Student: The target is the head decoration protein of Negativicoccus succinicivorans.

Target sequence: MNLVNKNVGSAAWETLLAGNFPVKTRTITLKKPDKEILFGSAIGLATADKKGALVSKAASDGTEKVYGILLHDVAVADADVPAVVAVTGEFVQDHIIFADGTKADDVRLQAEDRNIYLRKLVNVDKGEK

Starting minibinder: SREELKEVAKQMKAVARNMQSLMDKAEKKGAVDPGYVEITLGALQEMYDELQEKYDELAAELN

Structure prediction before any mutation:
């Protein structure tokens, strides 16, 4: 058994951010979370009441569009909950969580209109030059 | 109203729980950017303080 890879640095892959684009934050109100919503979830705002929910391409109330990216976990609660989102930035798309059936490609162009850039990992490209 | 007071209390409890969860993960992971954690916790603290003020206002109305 050959165990050659053991103390490799672990930096860039543990972060949500994919680049140096400035990150701006805002506080929003999440609609009562009936299940945990994790750090890195894409959040849309319902147009009627400006309350946040996990982005789903199947929605038609405004939460089909990305408003921001959640910057902390949100536990289940019996009330609407304040939450902090990034409203600009470059993000590793594999770390962004959407509602079932929604993918980064479904929202990419809309998110870019808001200065939210969903990137694939590019470590291989750096090694290739 | 008393029902509003209970709702604000639930919101305060939820924010405090989420602040604690963030601090716990930042300590355990060790790789989370301290500046980013500080900014997010600061925003959550401000929201908690606003809810506290609302709680106190509603509680005063019940006197």
């Amino acid at each position: 058994m050959n165990l050659v890879n053991k103390n490799v640095g672990s930096a860039a892959w543990e972060t949500l951010l994919a680049g140096n684009f400035p990150v701006k934050t805002r506080t929003i109100t999440l609609k009562k979370p009936d299940k945990e919503i994790l750090f890195g979830s894409a959040i849309g705002l319902a147009t009627a009441d400006k309350k946040g929910a996990l982005v789903s391409k199947a929605a038609s109330d405004g939460t089909e569009k990305v408003y921001g990216i959640l910057l902390h976990d949100v536990a289940v609660a019996d009330a609407d909950v304040p939450a902090v989102v990034a409203v600009t930035g470059e993000f590793v798309q594999d770390h962004i969580i959407f509602a079932d059936g929604t993918k980064a490609d479904d929202v990419r162009l809309q998110a870019e209109d808001r200065n939210i850039y969903l990137r694939k990992l590019v470590n291989v490209d750096k090694g290739e030059k | 109203s008393r029902e509003e007071l209970k709702e604000v209390a639930k919101q305060m409890k939820a924010v405090a729980r989420n602040m604690q969860s963030l601090m716990d993960k930042a300590e355990k992971k060790g790789a989370v950017d301290p500046g980013y954690v500080e900014i997010t916790l600061g925003a959550l603290q401000e929201m908690y303080d606003e809810l506290q003020e609302k709680y106190d206002e509603l509680a005063a109305e019940l006197n």

All structures and binding outcomes here are computed, not measured.

Binder K10 pairs with target D78 and touches A79, while binder Y36 contacts target F39 and L71, hydrogen-bonding to the latter's backbone. Does K10H with Y36W reduce predicted binding?

Tutor: Yes, greatly. The binder shifts, H10 reaches the target's D80 backbone and W36 meets its L17 and L71. Losing the salt bridge and enlarging the ring could both contribute. The start remains the incumbent.

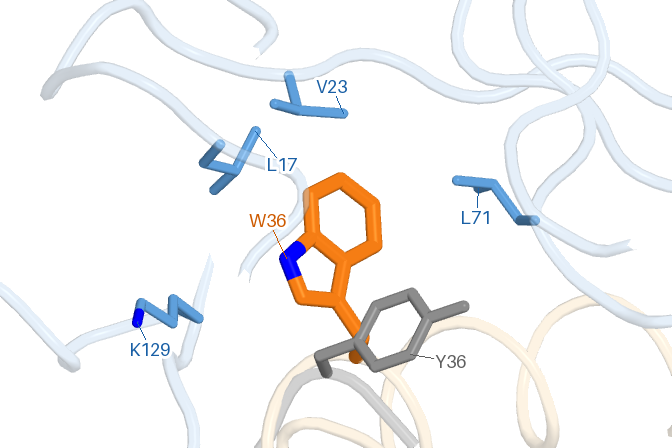
Y36W near target L17, V23 and L71, with the old side chain gray, the new orange and target residues blue. In every panel, a dashed line is a polar contact in that particular model; the description keeps to bonds found in a majority of the models.

Student: Binder L22 rests on target H72. Is K10L with L22W expected to keep, gain or lose binding?

Tutor: It is likely to lose a great deal. W22 adds target F39, but L10 cannot pair with target D78, and two hydrogen bonds elsewhere disappear. Both candidates lacking K10 suffer, suggesting its charge matters.

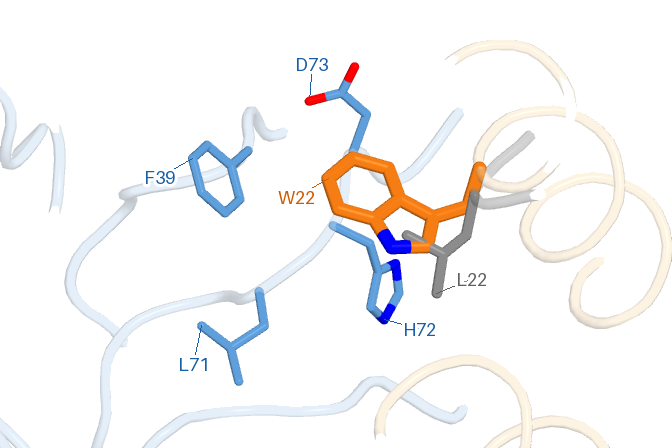
L22W beside target F39 and H72.

Student: Comment on whether S21N with Y36A favours or disfavours binding. Binder S21 only grazes target D73.

Tutor: It does neither in the predictions, so the incumbent stays. N21 merely brushes target A75, and A36 makes no lasting contact. The tyrosine's interactions appear dispensable.

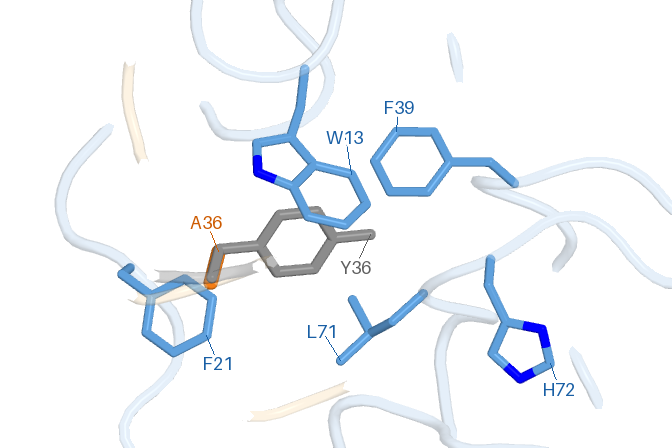
Y36A near target F39, L71 and H72.

Student: The binder's loop residue V32 has no steady partner. Does V32S with Y36V reduce predicted binding?

Tutor: No, it increases it, and this candidate becomes the incumbent. S32 touches target E14, while V36 keeps target L71. A polar loop residue and a compact hydrophobe may both suit this surface, though their effects are not separated.

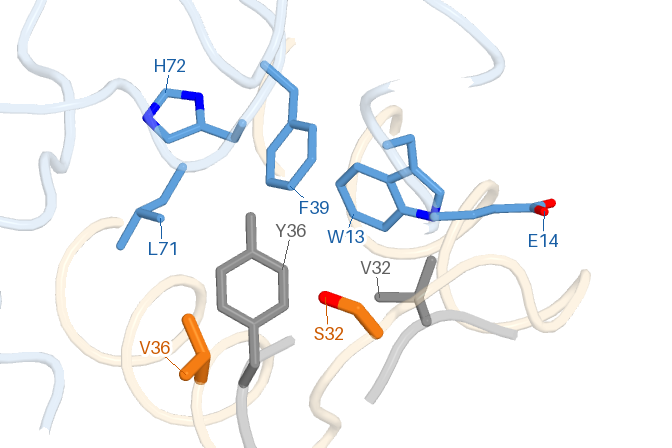
Y36V and V32S near target E14 and L71.

Student: Binder K25 lies against target W13 and pairs with D73; binder D33 skims target L17. What is expected of K25T with D33G?

Tutor: A likely loss of binding, so neither is kept. Both new residues lack steady contacts. Threonine has neither lysine's reach nor its charge, and glycine may loosen the loop.

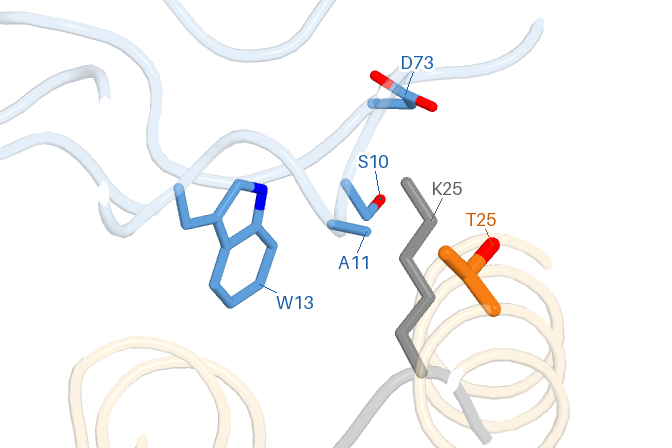
K25T near target W13 and D73.

Student: Binder V36 touches target L71, and binder A43 touches target V84. Do V36L and A43D together favour or disfavour binding?

Tutor: They favour predicted binding, and both enter the incumbent. L36 retains target L71, which binder T40 now contacts again. D43 keeps target V84 and hydrogen-bonds to T25. Leucine may fill the space better while aspartate supplies a partner for that hydroxyl.

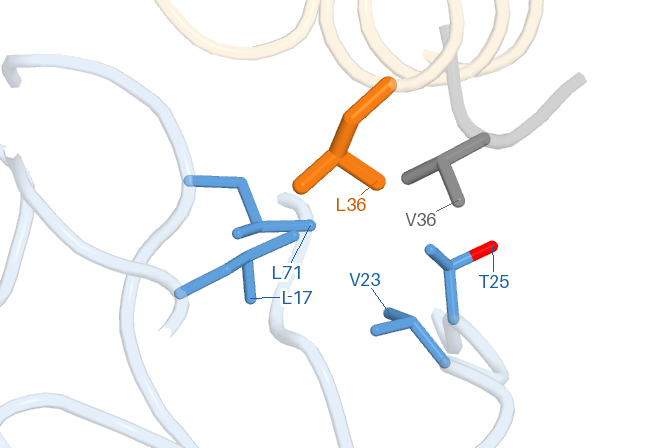
V36L near target L17, V23 and L71.

Student: Binder L44 sits against target H72 and V84, and binder M47 against target T27 and P82. Does L44K with M47E reduce predicted binding?

Tutor: Yes, drastically, and the binder no longer docks with confidence. There are no reliable contacts to read, but burying two charges against this largely nonpolar patch is probably costly.

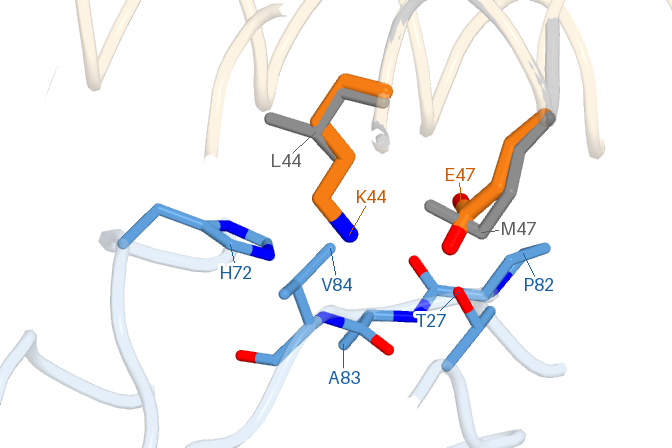
M47E and L44K, laid onto the earlier pose, near target T27, H72, P82 and V84.

Student: Binder K29 and L51 barely reach target W13 and P82, respectively. Is K29E with L51F expected to keep, gain or lose binding?

Tutor: It is likely to lose heavily. E29 meets target S10 and F51 packs against target P82, yet binder K10 loses its salt bridge and Q11 its hydrogen bond. The new contacts do not explain why.

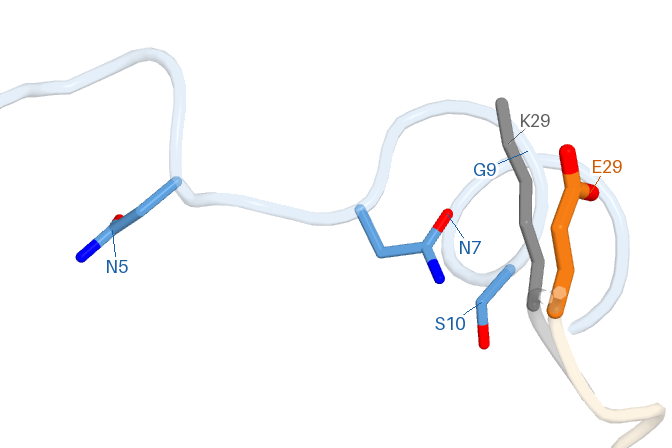
K29E near target G9 and S10.

Student: Binder R17 touches target A75 and hydrogen-bonds to the V76 backbone; binder E27 has no steady contact. Comment on R17K with E27K.

Tutor: Predicted binding is about level, and neither is adopted. K17 keeps target A75 without the hydrogen bond, suggesting that bond is not essential. K27 stays uninvolved.

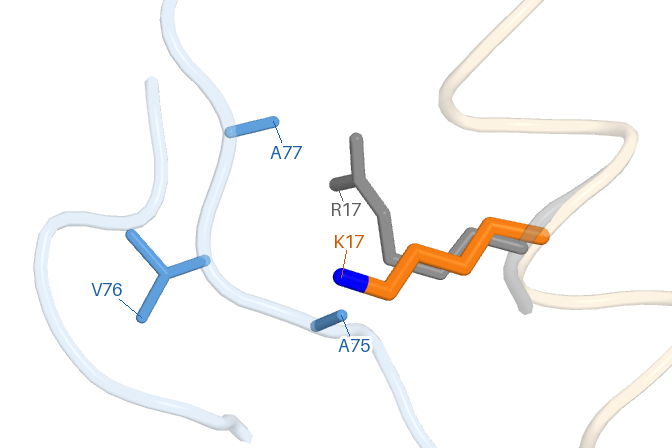
R17K beside target A75 and V76.

Student: Binder S32 now contacts target W13 and T15, and M47 still covers target T27 and P82. Does S32Q with M47I reduce predicted binding?

Tutor: No, it increases it, giving a new incumbent. Q32 lies along target E14, T15 and L17 and hydrogen-bonds to the L16 and L17 backbone. I47 keeps methionine's partners, and binder L36 gains target V23. Glutamine's long amide plausibly anchors the loop, though isoleucine may contribute too.

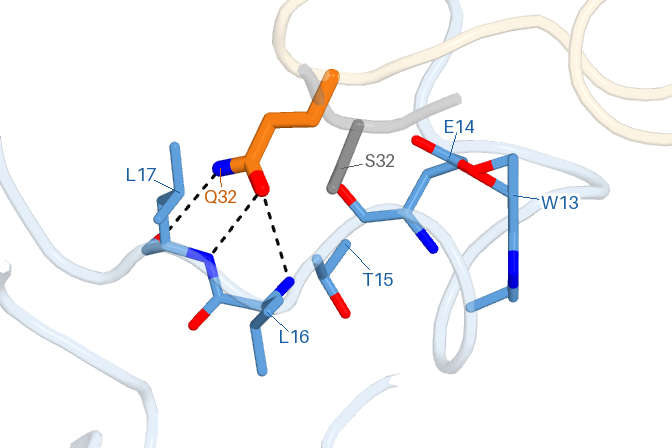
S32Q alongside target E14, T15, L16 and L17.

Student: Binder S21 still grazes target D73, and L44 contacts target H72 and V84. What is expected of S21T with L44M?

Tutor: It is likely to keep similar binding, leaving the incumbent unchanged. T21 remains peripheral, and M44 holds target H72 but loses V84. Another flexible hydrophobe seems tolerable here.

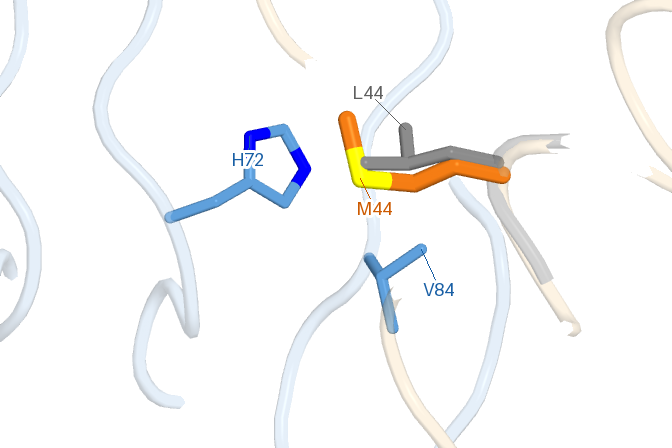
L44M near target H72 and V84.

Student: Binder Q32 bonds to the target's loop backbone, and L36 contacts target V23 and L71. Does Q32L with L36N favour or disfavour binding?

Tutor: It strongly disfavours predicted binding. The binder moves, leaving L32 brushing target S10 and N36 against target W13. Leucine's side chain cannot hydrogen-bond, and asparagine probably suits the hydrophobic patch poorly.

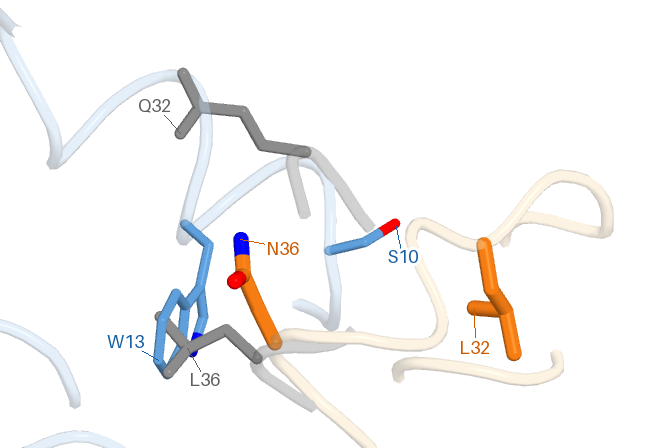
Q32L and L36N near target S10 and W13.

Student: Binder D43 hydrogen-bonds to target T25. Does D43S, with L36F at the target's V23 and L71 patch, reduce predicted binding?

Tutor: Yes, sharply. In a shifted pose, F36 contacts target W13, L17 and V23 but not L71, and S43 keeps only target V84. The ring may displace the binder, while serine may be too short for the hydrogen bond.

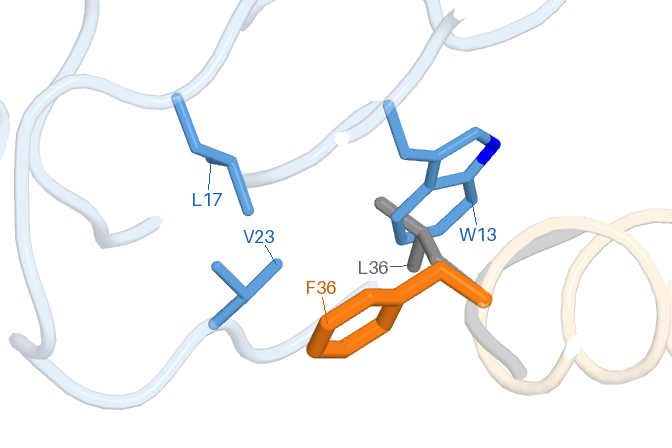
L36F among target W13, L17 and V23.

Student: At those same sites, is L36Y with D43E expected to keep, gain or lose binding?

Tutor: It is likely to lose binding. E43 preserves both of aspartate's contacts, but Y36 trades target L71 for L17, and binder Q32 loses its bond to target L16. That points toward the ring, without isolating it.

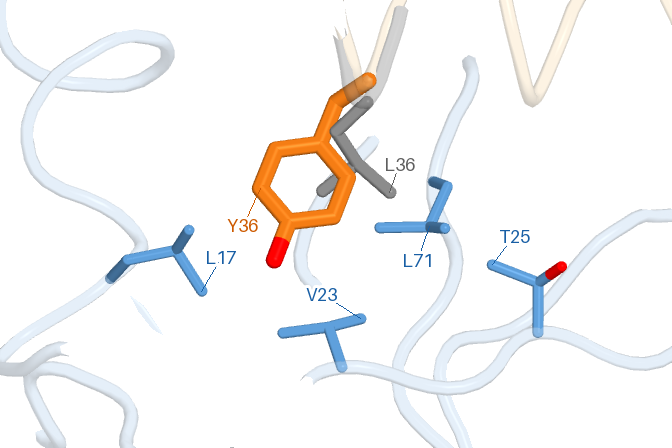
L36Y near target L17, V23 and L71.

Student: Binder V15 rests on target P82, and K25 on target W13 while pairing with D73. Comment on V15E with K25Y.

Tutor: The pair strongly disfavours predicted binding. E15 leaves target P82, and Y25 touches target W13 and E14 without a salt bridge. The binder shifts, K10 loses target D78, and binder E7 approaches that like charge. Sacrificing both a nonpolar contact and a charge pair probably unseats the helix.

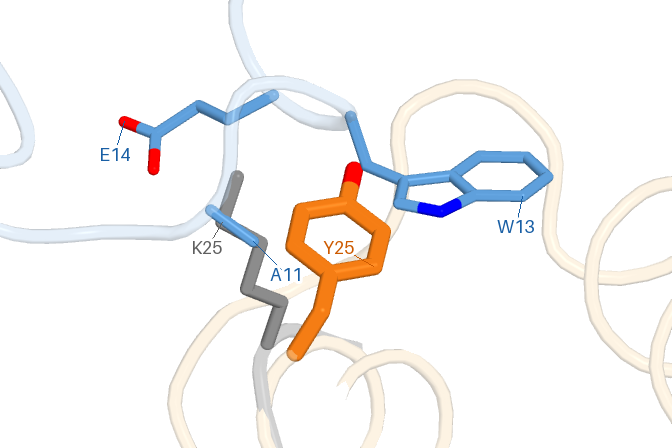
K25Y beside target W13 and E14.

Student: Binder V15 contacts target P82, and L44 target H72 and V84. Does V15Y with L44F reduce predicted binding?

Tutor: Yes, greatly. Both rings keep those partners and Y15 adds target H72, but the binder shifts, loosening K10 from target D78 and A79, and A14 from target V81. The rings are probably too bulky.

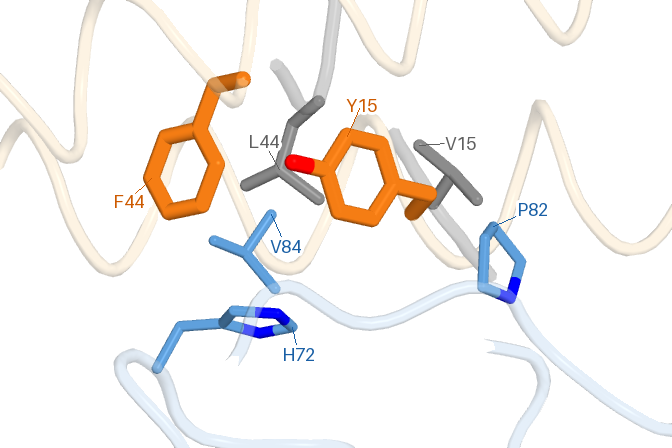
L44F and V15Y around target H72, P82 and V84.

Student: Which design is best overall, and what does this target want?

Tutor: The incumbent carries V32Q, Y36L, A43D and M47I, and is predicted to bind far better than the start, with a confidently modelled interface.

Final sequence: SREELKEVAKQMKAVARNMQSLMDKAEKKGAQDPGLVEITLGDLQEIYDELQEKYDELAAELN

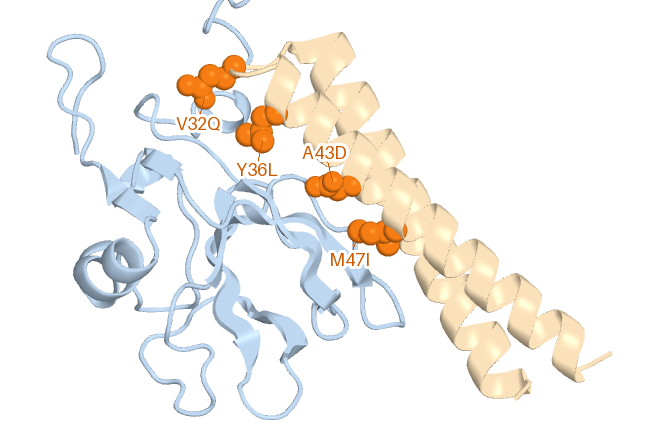
The final complex, with the target pale blue, the binder pale orange and changed side chains as orange spheres.

Tutor: On the binder's first helix, the predictions favour lysines at 10 and 25 for target D78 and D73, and compact V15 against target P82. Binder Q11 and N18, never varied, hydrogen-bond to the target backbone. In the loop, they favour glutamine at 32 for the backbone of target L16 and L17.

On the second helix, they favour non-aromatic hydrophobes: leucine at 36 for target V23 and L71, leucine or methionine at 44 for target H72, and isoleucine at 47 for target T27 and P82. Aspartate at 43 adds a hydrogen bond to target T25.

Since replacements come in pairs, individual roles remain inferences. Still, the predictions argue against removing those lysines, putting charges at 15, 44 or 47, or adding rings at 15, 36 or 44, where a bigger side chain can cost contacts elsewhere.